Side-chain swaps in a nanobody against a Bacteroides DUF3874 protein

The starting design is a 115-residue nanobody that lays its CDRs and part of its framework against loops and strands of a DUF3874 domain-containing protein from Bacteroides sp. CAG:633. All structures here are models, and every statement about binding is a prediction drawn from them, not a measurement.

Target sequence: MTPAEEVLGANFQFARPGEQGARVMSAAALYAALKQQNPSALTGYSCLAFSRLLAQLGRRVHTRYGNGYWVKEGRMQEGEGMDK

Starting nanobody: QVQLQESGGGLVQPGGSLRLSCAASGSISDLAGVGWYRQPPGKQREWVATIDSEGDTYYADSVKGRFAISRDNAKNTVYLQMNDLKPEDTAVYYCNAQGLDSQSWGQGTQVTVSS

Co-folded model of the target and the binder:
Amino acid sequence: MTPAEEVLGANFQFARPGEQGARVMSAAALYAALKQQNPSALTGYSCLAFSRLLAQLGRRVHTRYGNGYWVKEGRMQEGEGMDK
Amino acid sequence: QVQLQESGGGLVQPGGSLRLSCAASGSISDLAGVGWYRQPPGKQREWVATIDSEGDTYYADSVKGRFAISRDNAKNTVYLQMNDLKPEDTAVYYCNAQGLDSQSWGQGTQVTVSS
């Protein structure tokens, strides 16, 4: 597991649409939030690389303003972000 | 930023029905989802139902089979049909719209289920 995957999973979980506490966040917003939480954890890891990681782990939601992911705050549980 | 206005709340006896409406100021087809939350007296706001951009519907376990969420994109309106209402459904019901990196809340509409 890469450092980027570790910091993502420590802070966010993928959520069902509308689930309690869920919101839709872009890859850029998630990346910024993670850098705010742990500035050194993503050193040398680009937002583009992070966006590709999210596309592998989560289910994209298309909007007029770009792609996002249904997420909520909290540690990612085993099996979340995998196809079900 | 989408503005939301709920309507349709009221007083109803147990076993009764109500239909809530959430009128949006902009296109709901551009949103990732629109849903309903409720805040019972003295409790935290809890999720009730969501309809996403693909038209799929999601429900909290406590309302499955009794509530139905739907939308009319032409009217920019989302509906919550509430059947077989129970006293524990008493709450202020809020409409919520989820966009990319943003969300909007309505002001709420009171639903009271009492004998």

Numbering is sequential along each chain and follows no antibody scheme. The nanobody's framework residues Tyr37, Arg45 and Trp47, with Thr50, Asp52 and Tyr58 of CDR2, hold the target loop from Pro17 to Gln20. In CDR1, Asp30 forms a salt bridge with target Arg64. In CDR3, Gln98 rests on target Arg23 and Trp70, while Leu100 and Asp101 meet target Ser26. Each variant is built on, and compared with, the best design so far, the incumbent.

The first variant swaps Ala32 to Tyr in CDR1, where the alanine touches only target Val24. This is predicted to boost binding, and the variant becomes the incumbent. Tyrosine keeps that contact, extends across target Val61, His62 and Thr63, and hydrogen-bonds to Thr63 and the Gly66 backbone. A ring that covers more surface and ends in a hydroxyl apparently outweighs binder Leu100 losing touch with target Tyr65 and Gly66.

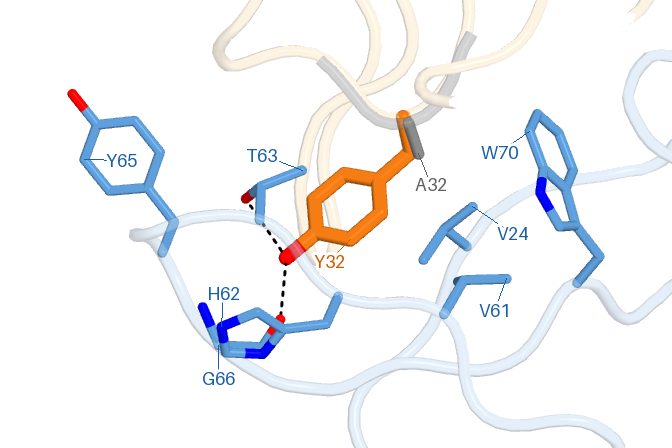
Ala32 to Tyr, with the old side chain gray, the new one orange, and target residues including Val24, Thr63 and Gly66 blue. Throughout, dashed lines are the polar contacts of just the one model drawn; the text counts only contacts that most of the models share.

Next come Leu31 to Phe and Tyr32 to Asp, replacing a leucine that grazes target Thr63 and the tyrosine spanning target Val24 and the Val61 loop. The pair is computed to be strongly unfavorable. Phe31 finds no lasting contact, and Asp32 touches target Val61 and Thr63 without the tyrosine's hydrogen bonds. That loss is a plausible cause, though the swaps are not tested separately.

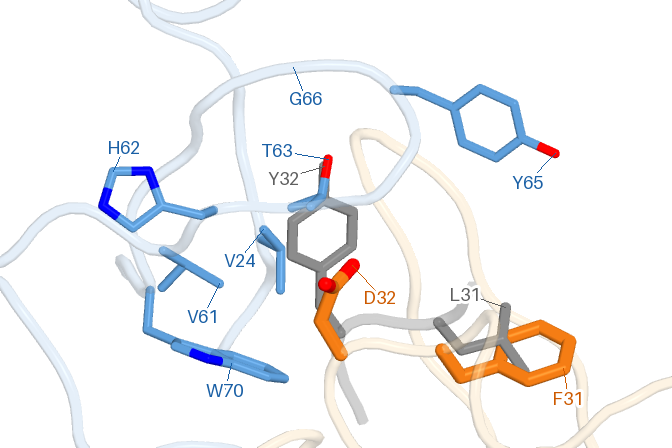
Tyr32 to Asp and Leu31 to Phe, near target Val24, Val61 and Thr63.

In CDR3, Leu100 to Ile alters a residue lying against target Ser26. The swap is expected to reduce affinity. Isoleucine lies against the same serine, so the contacts do not explain the difference.

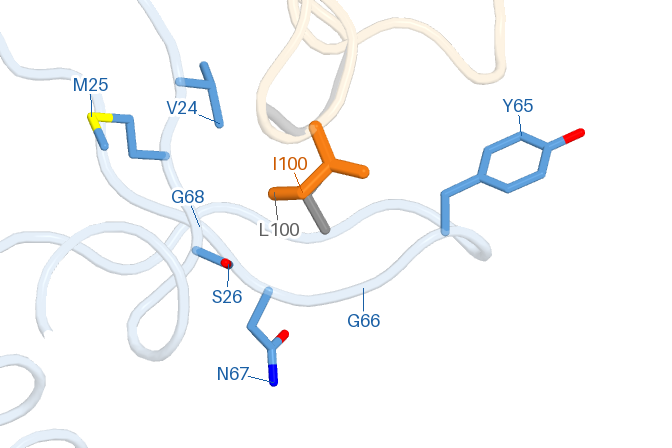
Leu100 to Ile, with target Val24, Ser26 and Tyr65.

Asp101 to Leu replaces a residue that pairs backbone to backbone with target Val24 and hydrogen-bonds to both the backbone and side chain of target Ser26. This variant is expected to be a weaker binder. Leucine has no stable hold on the target, although binder Thr50 and Ser53 gain hydrogen bonds elsewhere. The carboxylate probably anchors this part of CDR3, since even the backbone pairing goes with it.

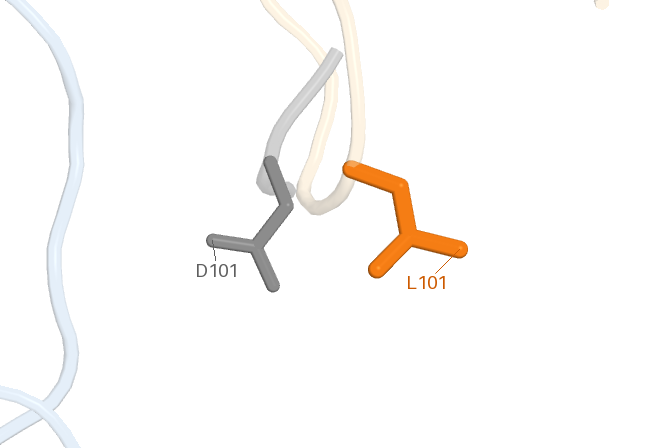
Asp101 to Leu, with the old binder superposed on the new pose and no target residue near enough to draw.

Gly33 to Phe puts a ring where the binder only brushes target Trp70. It is predicted to diminish binding sharply. The phenylalanine does contact target Val24, Val61 and Trp70, but binder Tyr32 loses its contact with Val24 and its hydrogen bond to target Thr63. The neighboring rings seem to compete for space.

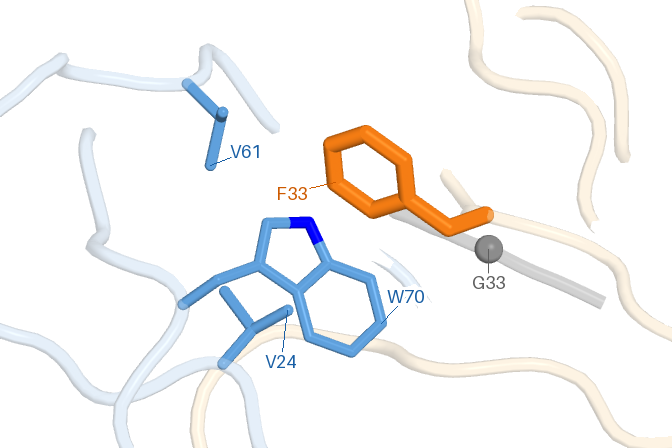
Gly33 to Phe, beside target Val24, Val61 and Trp70.

Another variant combines Tyr58 to Asp with Gln103 to Asn. The tyrosine sits against target Pro17, while the glutamine skims target Ala22 and Arg23. The combination is expected to reduce affinity greatly. The nanobody can no longer be placed reliably, so there are no new contacts to read. Aromatic rings pack well against proline, and losing that pairing may matter, but neither swap is isolated.

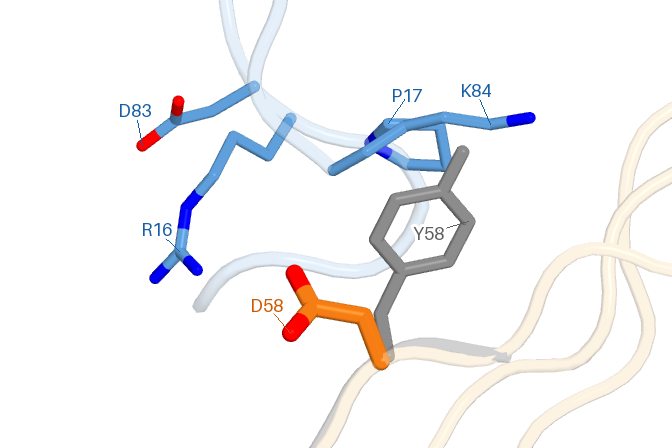
Tyr58 to Asp, superposed on the earlier design's pose, with target Arg16, Pro17 and Lys84.

Gly33 to Tyr is then paired with Asp101 to Leu, changing both the glycine near target Trp70 and the aspartate bonded to target Val24 and Ser26. The result is expected to be a much weaker binder. Its position on the target is too uncertain to assign contacts. Leu101 is already computed to be unfavorable alone, and a ring at position 33 may add crowding.

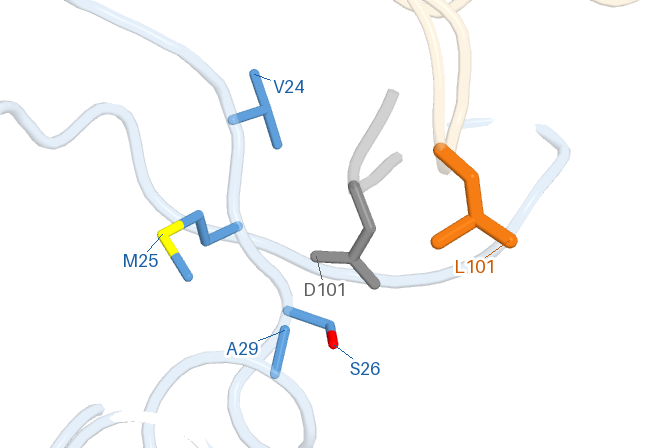
Asp101 to Leu, with target Val24, Met25, Ser26 and Ala29.

Thr50 to Trp enlarges a CDR2 residue in contact with target Pro17 and Gly18. The change is computed to be highly unfavorable. No trustworthy arrangement of the complex emerges, perhaps because an indole cannot fit where the target loop lies so close.

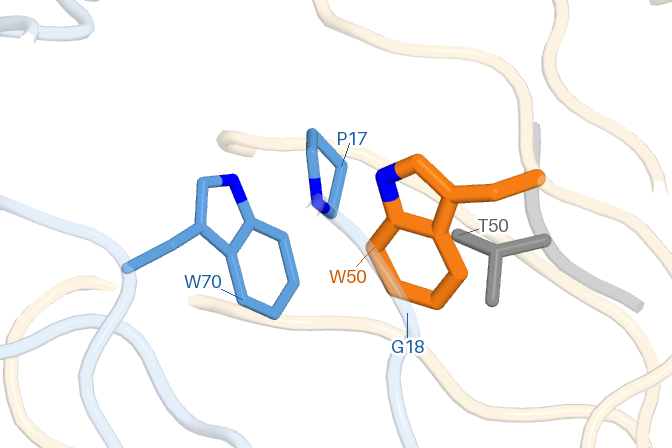
Thr50 to Trp, with target Pro17, Gly18 and Trp70.

Gly33 to Asn brings a modest polar side chain to the spot bordering target Trp70. This is predicted to diminish binding severely, and the model settles on no dependable pose. Taken with the aromatic swaps here, it suggests that there is little room for a side chain, or that the backbone needs a shape that glycine adopts most easily.

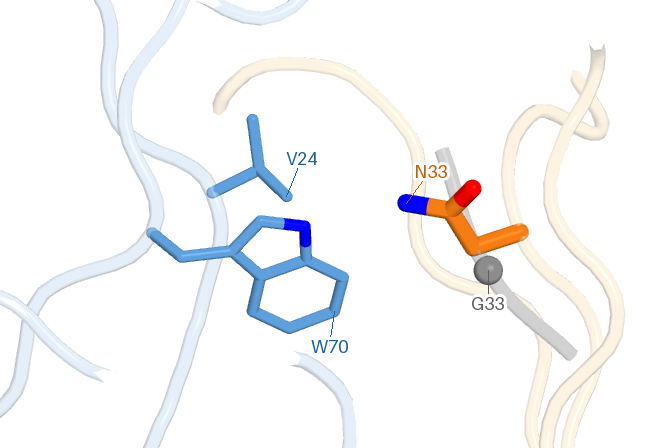
Gly33 to Asn, near target Val24 and Trp70.

Tyr32 to Asn exchanges the ring lying across target Val24, Val61, His62 and Thr63 for a short amide. The swap is expected to reduce affinity by a wide margin. Asparagine retains only the Val24 contact. It can form hydrogen bonds in principle, but is probably too short to reach the tyrosine's partners.

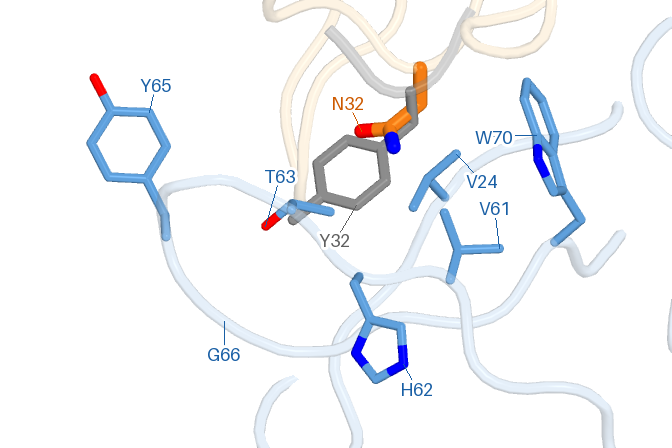
Tyr32 to Asn, with target Val24, Val61, Thr63 and Gly66.

In CDR2, Ser53 to Ala removes a hydroxyl from a residue in light contact with target His62 and Thr63. Predicted binding is essentially unchanged, and the incumbent stays. Alanine still grazes Thr63, and binder Glu54 picks up a salt bridge with target Arg59. The serine hydroxyl appears to contribute little.

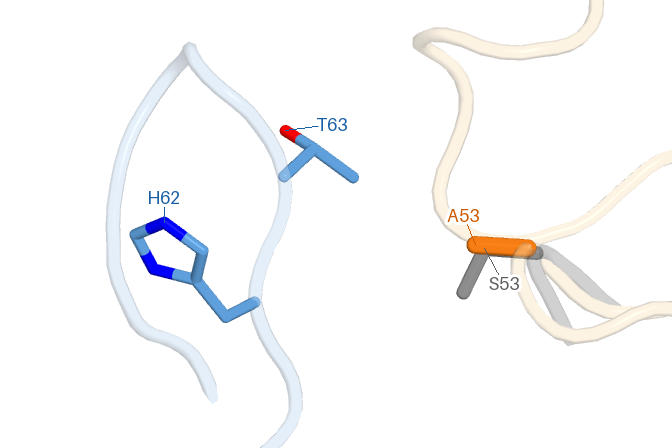
Ser53 to Ala, beside target His62 and Thr63.

Tyr32 to Leu puts an aliphatic side chain in place of the ring that covers target Val24 and Val61 and bonds to Thr63 and Gly66. It is computed to be very unfavorable. Leucine keeps contact with Val24, Val61 and Thr63, but misses target His62 and makes neither hydrogen bond. Hydrophobic packing alone does not seem to be enough here.

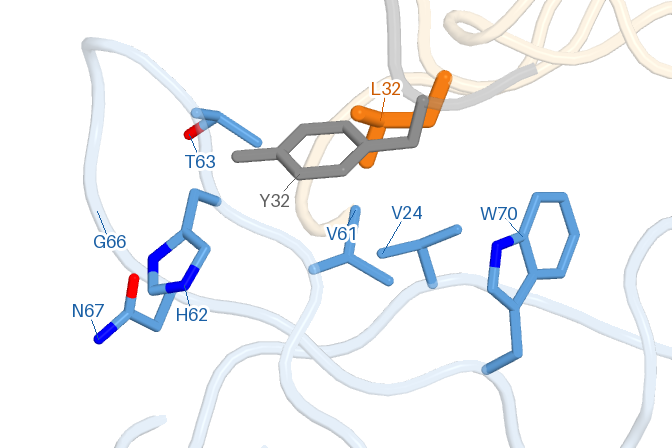
Tyr32 to Leu, with target Val24, Val61, His62 and Thr63.

Ser53 to Asn and Asp101 to Glu together lengthen two polar side chains, the serine near target His62 and Thr63 and the aspartate holding target Val24 and Ser26. The pair is expected to enhance affinity, and both swaps join Tyr32 in the incumbent. Asn53 hydrogen-bonds to the His62 backbone and rests on Thr63. Glu101 preserves the aspartate's hydrogen bonds and adds contact with target Met25 and Ala29. Elsewhere, binder Tyr32 reaches target Trp70, and binder Tyr37 and Thr50 bond to the target backbone at Glu19 and Pro17, respectively. Extra reach may help at both sites, but the credit cannot be divided.

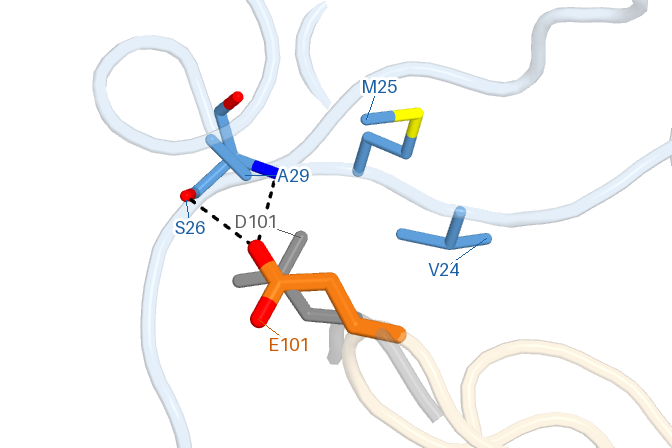
Asp101 to Glu, with target Val24, Met25, Ser26 and Ala29.

On that background, Tyr32 to Lys introduces a long, charged chain where the ring touches target Val24, Trp70 and the Val61 loop. This variant is expected to be a far weaker binder. Lysine keeps much of the packing and bonds to the target His62 backbone, but lacks the bonds to Thr63 and Gly66. Binder Asp30 also loses its salt bridge with target Arg64, and binder Asn53 its bond to His62, so the disturbance seems to spread to the neighbors.

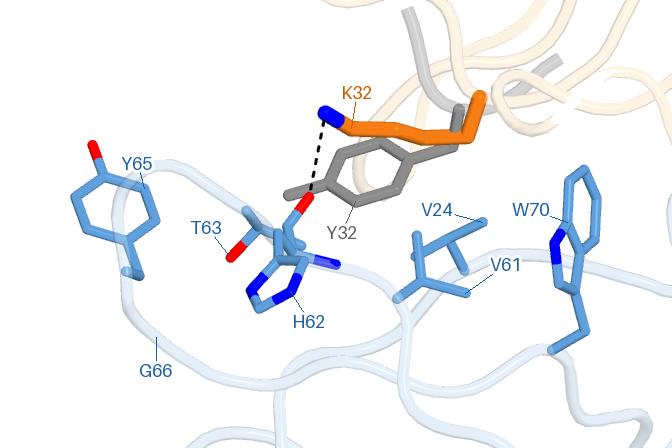
Tyr32 to Lys, with target Val24, His62, Thr63 and Trp70.

Tyr32 to Ser is combined with Tyr59 to Trp. The first tyrosine spans the same patch around target Val24 and Thr63, while the second only skims target Arg16. Together the swaps are predicted to diminish binding greatly. Ser32 touches target Val24 and Trp70 but not the Val61 loop, and Trp59 bonds to Arg16 through its backbone. The other results at position 32 point to the missing tyrosine there, although Trp59 may share the cost.

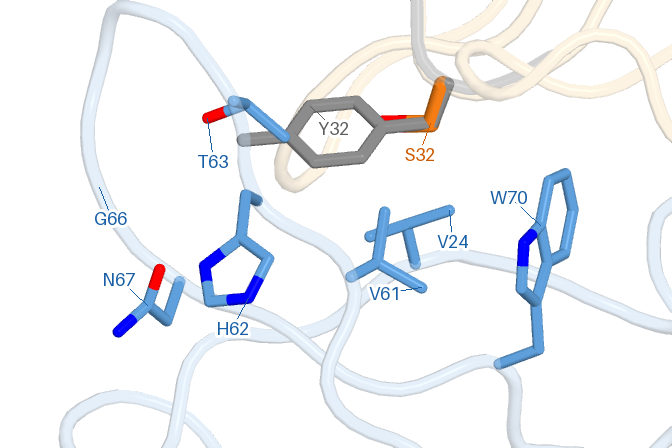
Tyr32 to Ser, with target Val24, Val61, Thr63 and Trp70.

Gly99 to Asp with Glu101 to Ser shifts a negative charge along CDR3. The glycine brushes target Val24, and the glutamate engages target Val24, Met25, Ser26 and Ala29. The shift is computed to be unfavorable. Asp99 makes no more contact than glycine, Ser101 has no persistent partner, and binder Leu100 slips off Ser26. As with leucine at 101, the loop probably misses its acidic anchor, though the effect of Asp99 is not separated out.

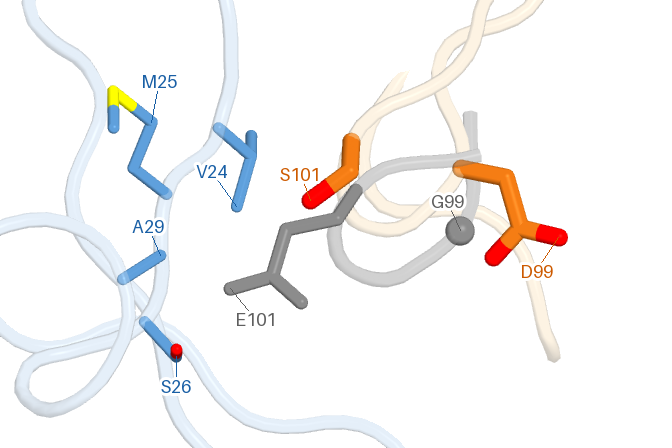
Glu101 to Ser and Gly99 to Asp, with target Val24, Met25, Ser26 and Ala29.

Gln98 to Tyr changes a CDR3 residue that now lies against target Arg23, Val24 and Trp70. The swap is predicted to boost binding and is kept. Tyrosine stays on Arg23 and Trp70, gives up Val24, and reaches target Gly18, touching it and hydrogen-bonding to its backbone. Binder Tyr37 gains contact with target Gln20, while binder Tyr32 leaves Trp70. The ring likely suits the flat arginine and tryptophan side chains while linking CDR3 to the loop that the framework holds.

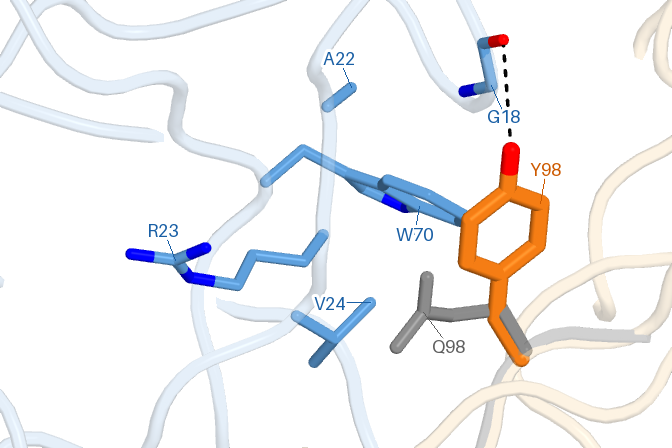
Gln98 to Tyr, with target Gly18, Arg23 and Trp70.

The best design overall carries Ala32 to Tyr, Ser53 to Asn, Gln98 to Tyr and Asp101 to Glu. It is expected to be a much stronger binder than the starting nanobody, and its interface is modeled with confidence.

Final nanobody: QVQLQESGGGLVQPGGSLRLSCAASGSISDLYGVGWYRQPPGKQREWVATIDNEGDTYYADSVKGRFAISRDNAKNTVYLQMNDLKPEDTAVYYCNAYGLESQSWGQGTQVTVSS

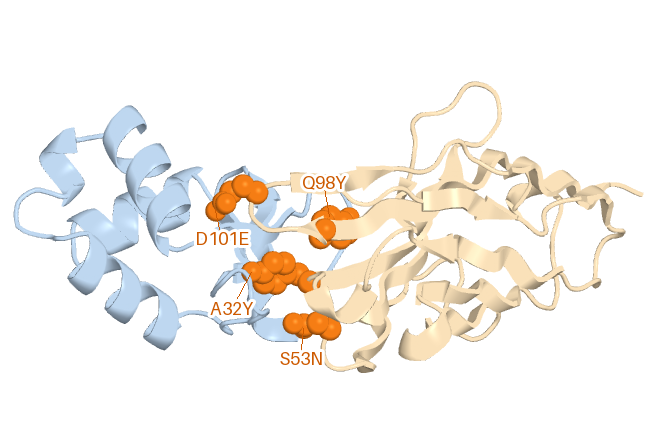
The final complex, with the target pale blue, the binder pale orange, and the side chains that differ from the start as orange spheres.

Against this target, the predictions favor side chains that both pack and hydrogen-bond, often to the target's backbone. The clearest case is tyrosine at binder position 32, spanning target Val24 and the loop from Val61 to Gly66. They also favor tyrosine at 98, among target Gly18, Arg23 and Trp70, and an acid at 101 to hold target Ser26, with Glu101 and Asn53 supported as a pair. Around these, binder Tyr37, Arg45, Trp47, Thr50 and Tyr58 hold the target loop from Pro17 to Gln20, Asp30 pairs with target Arg64, and Asp52 and Glu54 pair with target Arg59, though most of these positions are never varied.

The predictions argue against replacing Tyr32 with a short polar, aliphatic or charged residue, adding a side chain at Gly33, putting a bulky ring at Thr50, or removing the carboxylate at 101. They prefer leucine to isoleucine at 100 and, less certainly, favor keeping the ring of Tyr58 against target Pro17.